The target was the SsgA family sporulation/cell division regulator from Streptomyces.

Target sequence: MQSSVSTQVPMTFLVTQERSFRVLVDLLFTPQDPDAVRFQYQLPGEEPVRWVLPRRLLADGLGTPVASGPVRIEPTGIDGPAQVLFSLQGRRGTARFRSRVQPIAAFLNRTAPAAAPPGRR

Starting minibinder sequence: SDKLEILINQIVNVQEQIDDTPDPKKKKKLKKKLSKLLSKFMKEFIKEAEKEPDDMLERFDKKYGDKIDKLKDKPIMKYFIFLLIILVLN

Predicted starting complex, target first:
């Protein structure tokens, strides 16, 4: 049994200014790849769509705009609950997802004990 | 494009038949037909997207949004969301 950490985070998939969809995105962490967080959208019977972010980039992006290659993560909203916008540049455009910060921060906090170096033996 | 219009209209029609059919065996056959239509639509749409990738999300919404709205609360809506995500990220 893996000591993975996983959760589903509600996000808004922003298709156009006037069309968006509420989606559930899986966030996955495994101690075997501790520098990465895997995101996935599942459709039964199909291979999931996966994208991977450096765990540190994700953590930093919750508090300040960051970018690395095709990925931009930036806090949004000033007066309401803290939100984050993911912009994922692909071959046919940019996929944008908006999420509350809190579920992602909670997920990252759960990864810290599992990502800790093994103690002295 | 003509293929995609025919396919999405067939998808909507089969979904309506599923909704109107009480018999579980008939419903299961219709769901199998629906799955095949969805696979065909996804394949054809990917071909169109490869030919004209610009503004793919906006063009999908403009052309098929009204049909998609008829499927809004149906389990198959996830297939169209999945298609849109794949088109961008793949």
């Amino acid at each position: 049994m893996q000591s993975s950490v996983s959760t589903q985070v509600p996000m808004t998939f922003l298709v156009t200014q006037e069309r968006s969809f509420r989606v559930l995105v899986d966030l996955l962490f495994t101690p075997q790849d501790p520098d990465a967080v895997r995101f996935q959208y599942q459709l039964p019977g199909e291979e999931p769509v996966r994208w991977v972010l450096p765990r540190r980039l994700l953590a930093d992006g919750l508090g300040t705009p960051v970018a690395s290659g095709p990925v931009r993560i930036e806090p949004t909203g000033i007066d309401g609950p803290a939100q984050v916008l993911f912009s994922l540049q692909g071959r046919r455009g940019t996929a944008r997802f908006r999420s509350r910060v809190q579920p992602i921060a909670a997920f990252l906090n759960r990864t810290a004990p599992a990502a800790a170096p093994p103690g002295r033996r | 494009s003509d293929k995609l219009e025919i396919l999405i209209n067939q998808i909507v029609n089969v979904q309506e038949q599923i909704d109107d059919t009480p018999d579980p065996k008939k419903k299961k056959k219709l769901k199998k037909k629906l799955s095949k239509l969805l696979s065909k639509f996804m394949k054809e749409f990917i071909k169109e997207a490869e030919k004209e990738p610009d503004d793919m999300l906006e063009r999908f919404d403009k052309k098929y949004g009204d049909k998609i709205d008829k499927l809004k609360d149906k389990p198959i809506m996830k297939y169209f969301i999945f298609l849109l995500i794949i088109l961008v990220l793949n």

All structures and binding outcomes described here were predicted by computation, and none was measured.

## Trial 1: L57T+E58Q+D61N+D69G

For the L57T+E58Q+D61N+D69G variant, predicted affinity fell relative to the starting design, which remained the parent. Binder Asp61 and Asp69 had both formed salt bridges with target Arg19; Asn61 offered a hydrogen bond instead, and Gly69 made no lasting contact. Removing both charges probably hurt, although the four mutations were not tested separately.

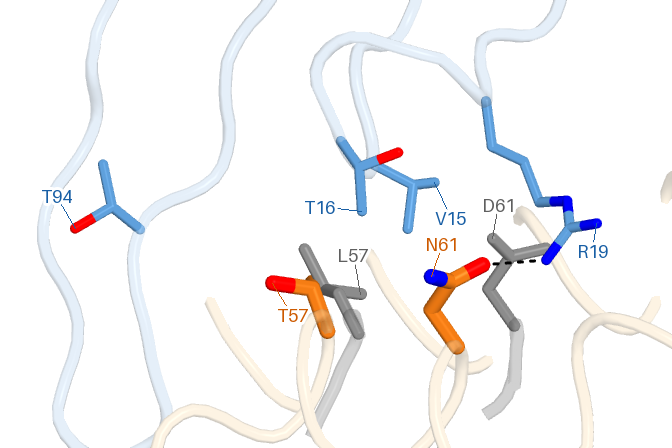
D61N and L57T near target Val15, Thr16 and Arg19, with old side chains gray, new ones orange and target residues blue. These views use one predicted model apiece and draw its polar contacts as dashes; the discussion ignores those that don't recur across predictions.

## Trial 2: I81T

The I81T variant was predicted to gain affinity and became the parent. In the binder's fourth helix, Ile81 had rested against target Phe21, Val23 and Tyr41, and Thr81 kept only the two aromatic partners. A smaller side chain may have fitted more comfortably, but the contacts alone did not explain the gain.

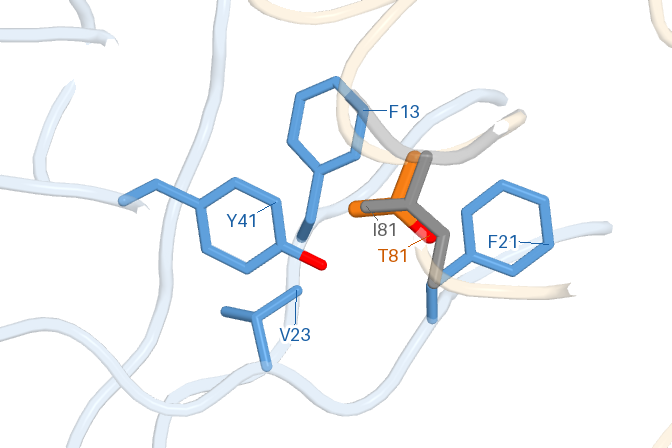
I81T among target Phe13, Phe21, Val23 and Tyr41.

## Trial 3: T81W

When introduced into the parent, T81W severely impaired predicted binding. Trp81 kept target Phe21 but left Tyr41 for Val15 and Arg19, and the binder shifted on the target. The bulky indole ring probably could not fit where threonine had sat.

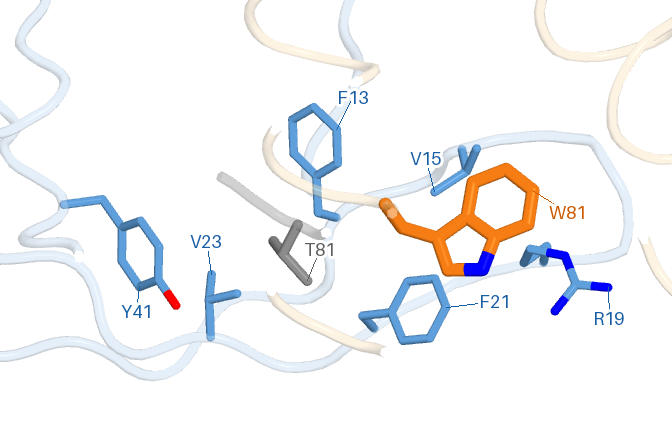
T81W with target Val15, Arg19, Phe21 and Tyr41.

## Trial 4: L87E

L87E, near the end of the fourth helix, strongly disfavored modelled binding. Leu87 had lain against target Arg92; Glu87 traded that packing for a salt bridge and kept the backbone hydrogen bond. Arginine has a nonpolar stem as well as a charged tip, and covering it may have been worth more than an exposed charge pair.

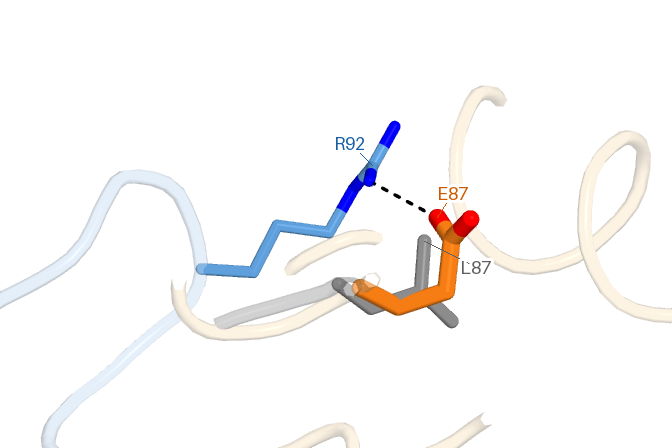
L87E beside target Arg92.

## Trial 5: L84F

When the binder took on L84F, its predicted engagement with the target was greatly impaired. Phe84 retained leucine's contacts with target Phe13 and Val15 and added Phe21, but binder Ile68 lost Phe21 and binder Met56 lost target Arg92. The rigid ring seemed to gain its contact at the expense of packing elsewhere.

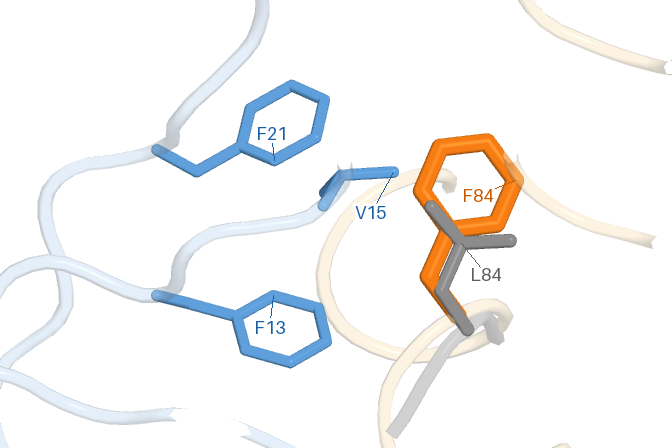
L84F against target Phe13, Val15 and Phe21.

## Trial 6: L89M

With L89M, computed affinity was lowered relative to the parent. At the binder's tip, Met89 touched target Trp51, Leu88 and Ala95, as leucine had, and also reached Phe97, while binder Thr81 lost target Tyr41. The cost of holding a flexible methionine still may have outweighed its extra reach.

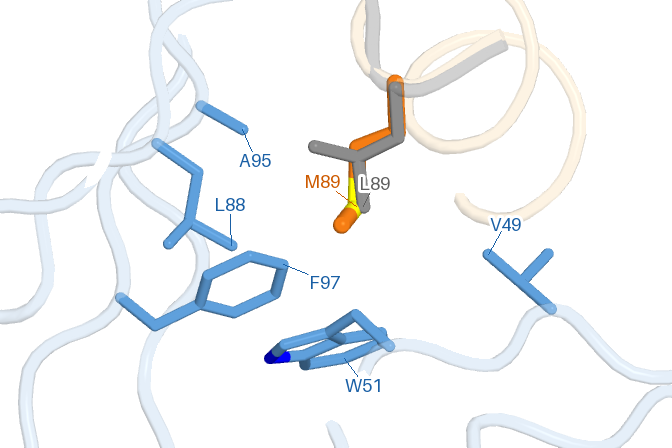
L89M among target Trp51, Leu88, Ala95 and Phe97.

## Trial 7: E58Q+T81M+F82R+V88S

For the E58Q+T81M+F82R+V88S variant, predicted affinity fell sharply. Binder Arg82 added a salt bridge to target Glu46 and a hydrogen bond to the Glu47 backbone. However, Met81 lost target Tyr41, and Ser88 gave up valine's packing against target Thr94 and its backbone bond with Arg91. The new polar contacts apparently did not compensate, though no single mutation could be blamed.

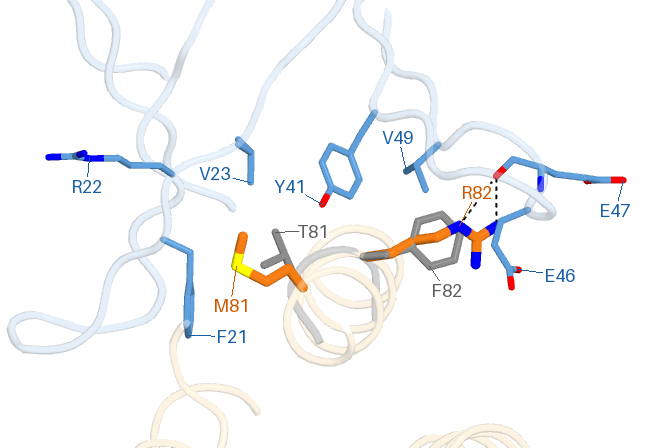
F82R and T81M with target Phe21, Tyr41, Glu46 and Glu47.

## Trial 8: L57Y+Y79I+T81I+F82Y

The L57Y+Y79I+T81I+F82Y variant was predicted to lose much affinity. All four positions kept their partners, while Tyr57 added target Phe13 and Tyr82 bonded to the target's Glu47 backbone. Elsewhere, binder Met56, Asp61 and Ile68 each lost a contact. Undoing I81T plausibly contributed, but the local contacts did not account for so large a drop.

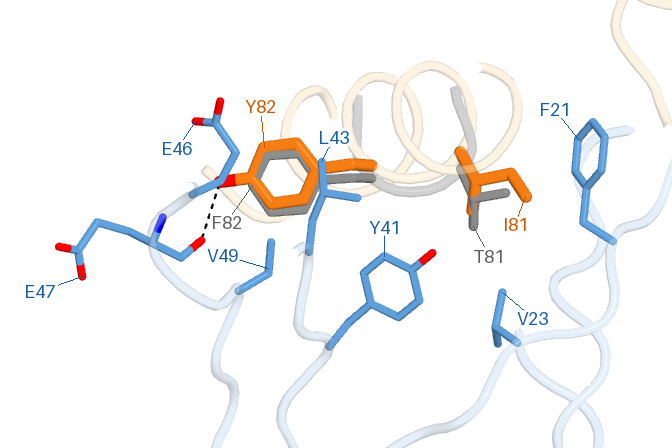
F82Y and T81I with target Phe21, Tyr41, Leu43 and Glu47.

## Trial 9: Y79R+F82Q+I85L+L87E

Introduced together, Y79R+F82Q+I85L+L87E impaired predicted binding. Binder Arg79 left target Leu43 for a salt bridge with Glu46, and Glu87 again paired with target Arg92. Gln82 lost target Val49 but bonded to the Glu47 backbone, while Leu85 kept isoleucine's partners. Exchanging nonpolar packing for polar contacts again seemed unhelpful, though it was unclear why the set cost less than L87E alone.

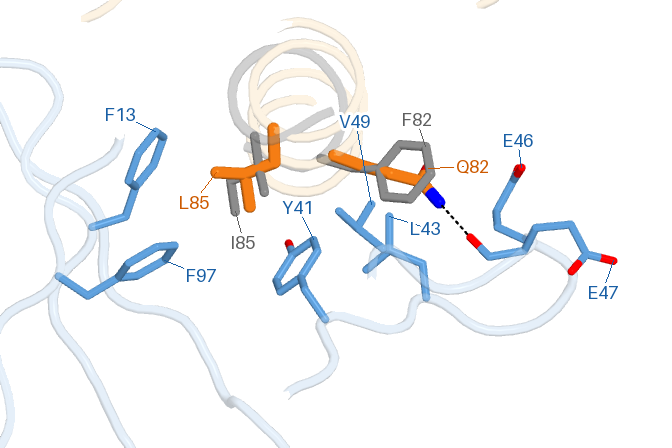
F82Q and I85L with target Phe13, Tyr41, Glu47, Val49 and Phe97.

## Trial 10: L57M+E58F+K78W+L84M

L57M+E58F+K78W+L84M strongly disfavored modelled binding. In the parent, Leu57 and Leu84 had both touched target Val15, Lys78 had leaned on target Leu43, and Glu58 had only grazed target Thr16. The variant could not be placed reliably on the target, so no particular contact could explain the loss.

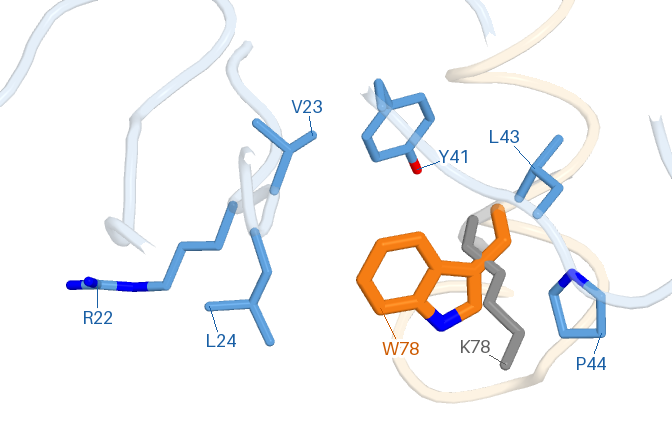
K78W near target Tyr41, Leu43 and Pro44.

## Trial 11: I86E

When the binder took on I86E, its predicted engagement was enhanced, and this variant, still carrying I81T, became the parent. Glu86 lay against target Val49 as isoleucine had, and binder Val88 gained a backbone hydrogen bond with target Arg92. Glutamate's carbon stem may have supplied enough packing while its charged end faced water.

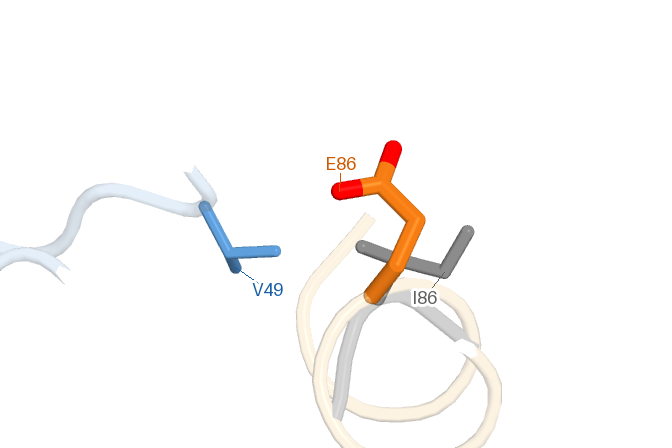
I86E beside target Val49.

## Trial 12: L89I

With L89I, computed affinity was lowered relative to the new parent. Ile89 kept target Trp51 but exchanged Ala95 for Val49 and Phe97, and binder Val88 lost its backbone bonds with target Arg91 and Arg92. Branching closer to the backbone probably nudged the helix end away from that target loop.

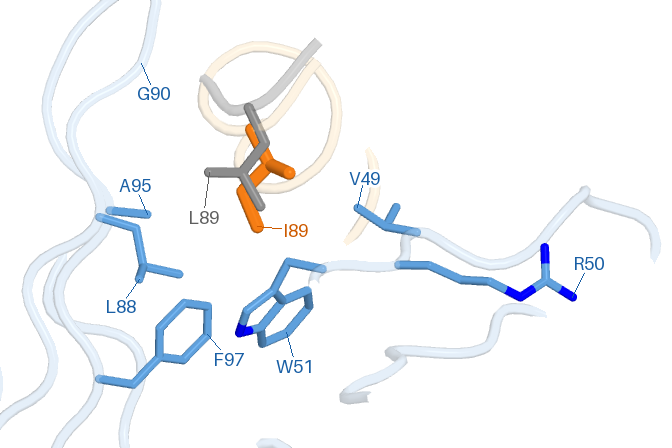
L89I among target Val49, Trp51, Ala95 and Phe97.

## Trial 13: L57P

For the L57P variant, predicted affinity fell steeply. Leu57, in the binder's third helix, had sat against target Val15, which proline merely brushed. Binder Leu84 also lost Val15, and Asp61 lost its hydrogen bond to target Thr16. Proline's short ring and constrained backbone likely disturbed this whole patch.

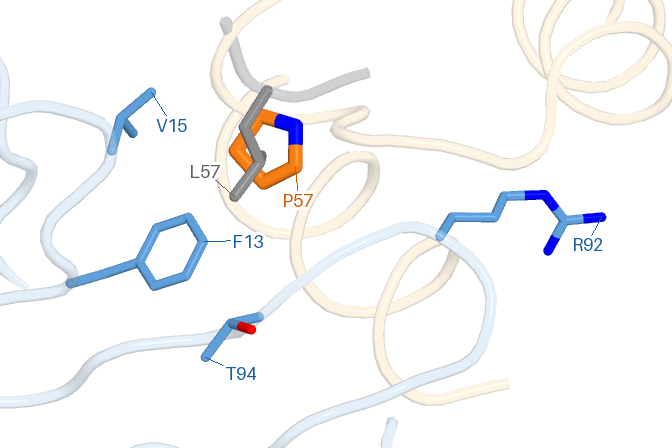
L57P with target Phe13, Val15, Arg92 and Thr94.

## Trial 14: E16K+I46K+F82Y+V88T

The E16K+I46K+F82Y+V88T variant was predicted to gain affinity, and all four mutations passed into the parent. Binder Lys16 and Lys46, in the first two helices, made no persistent target contact. Tyr82 added a hydrogen bond to the target's Glu47 backbone, and Thr88, shaped much like valine, preserved its contacts along target Arg91 to Ala95. Binder Leu89 gained a backbone bond with Arg91, while binder Leu87 stopped packing against Arg92. The gain could not be assigned to any one mutation.

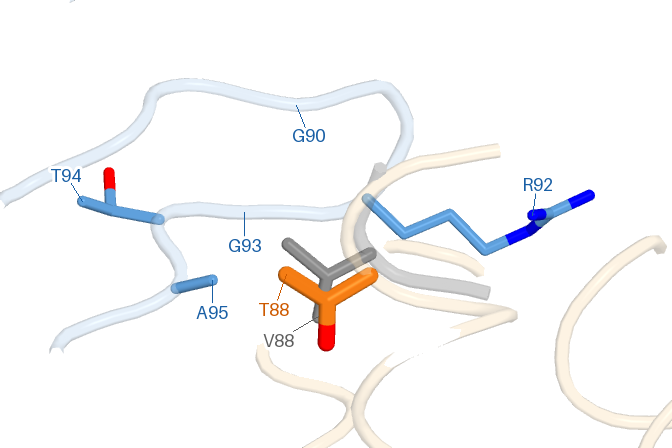
V88T beside target Arg92, Gly93, Thr94 and Ala95.

## Trial 15: L57W+D69A+L84D+L89E

When introduced into this parent, L57W+D69A+L84D+L89E severely impaired predicted binding, and no dependable model of the complex emerged. Leu57 and Leu84 had covered target Phe13 and Val15, Leu89 had met target Trp51, and Asp69 had paired with target Arg19. Placing acids against nonpolar surfaces was probably costly, but the bulky Trp57 or the missing salt bridge could also have mattered.

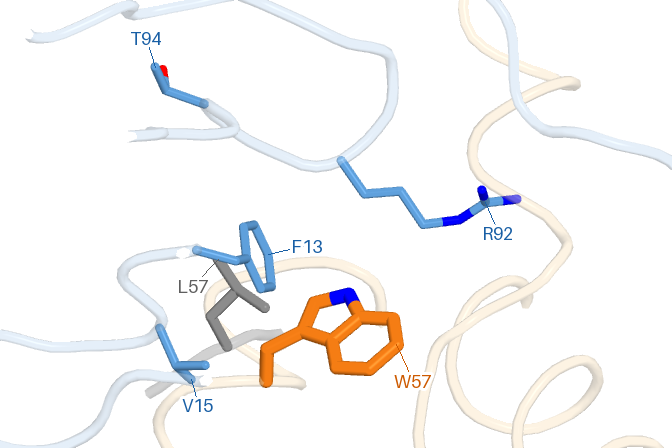
L57W, with the variant laid onto the parent's pose, near target Phe13, Val15, Arg92 and Thr94.

## Trial 16: E58H

E58H had an essentially neutral influence on modelled binding, and the parent kept Glu58. Both side chains only skimmed target Thr16, suggesting that this third-helix position contributed little to the interface.

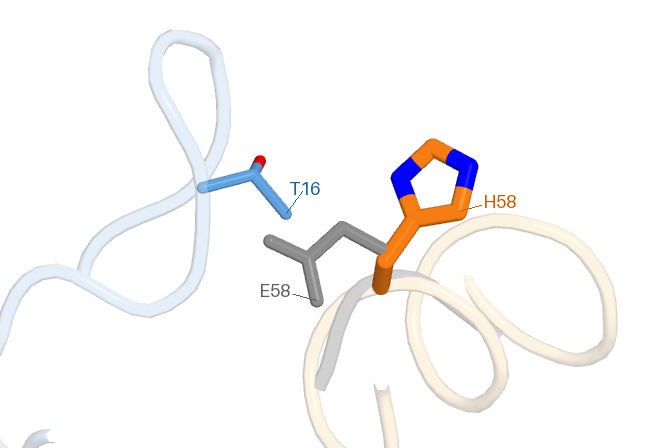
E58H beside target Thr16.

## Trial 17: Y82F

When the binder took on Y82F, its predicted engagement was roughly preserved, and the parent kept Tyr82. Phe82 lost the hydrogen bond to target Glu47 but still met Tyr41, Leu43, Glu46 and Val49. The hydroxyl therefore seemed dispensable, implying that the gain in trial 14 owed more to the other mutations.

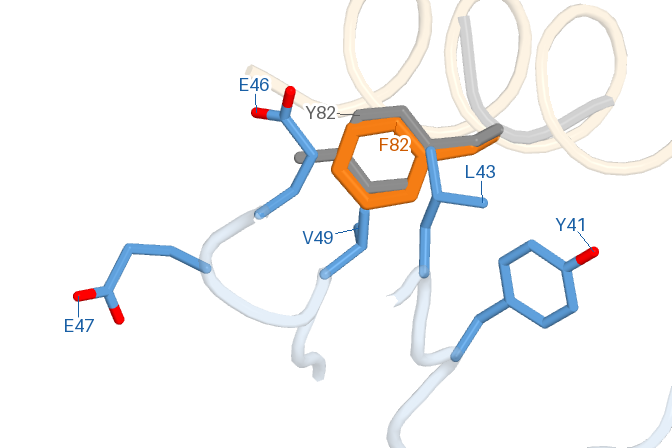
Y82F among target Tyr41, Leu43, Glu46, Glu47 and Val49.

## The final design and what the predictions favored

The best design came from trial 14 and carried E16K+I46K+I81T+F82Y+I86E+V88T. It was predicted to bind far better than the starting design, with a confidently modelled interface.

Final sequence: SDKLEILINQIVNVQKQIDDTPDPKKKKKLKKKLSKLLSKFMKEFKKEAEKEPDDMLERFDKKYGDKIDKLKDKPIMKYFTYLLIELTLN

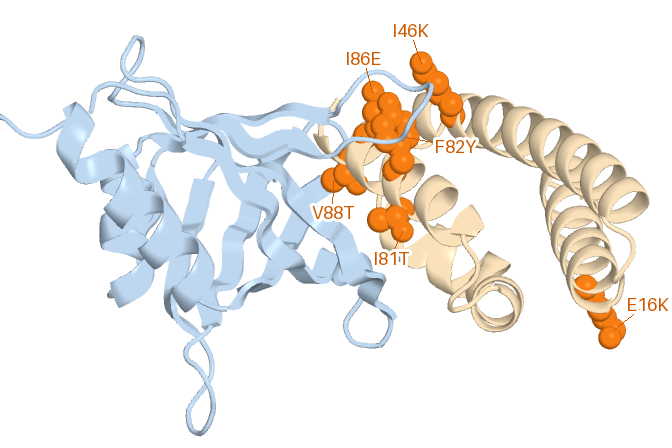
The final complex, with the target pale blue, the binder pale orange and side chains that differ from the start as orange spheres.

The predictions favored a binder helix presenting closely fitted nonpolar side chains to the target's strands. Binder Leu84 covered target Phe13, Val15 and Phe21; Ile85 met target Phe13, Tyr41, Val49 and Phe97; and Leu89 met target Trp51, Leu88 and Ala95. Binder position 82 accepted phenylalanine or tyrosine, position 81 did best with a small threonine, and position 86 preferred glutamate to isoleucine.

Around this core, the favored designs kept binder Leu57 on target Val15 and binder Asp61 and Asp69 paired with target Arg19. Binder Leu87 and a valine or threonine at 88 held the target's Arg91–Arg92 loop through backbone hydrogen bonds.

The predictions argued against large rings at binder positions 81 and 84, proline at 57, glutamate at 87, and even conservative replacements for Leu89. Extra contacts or salt bridges tended not to help when they displaced packing or backbone bonds already in place.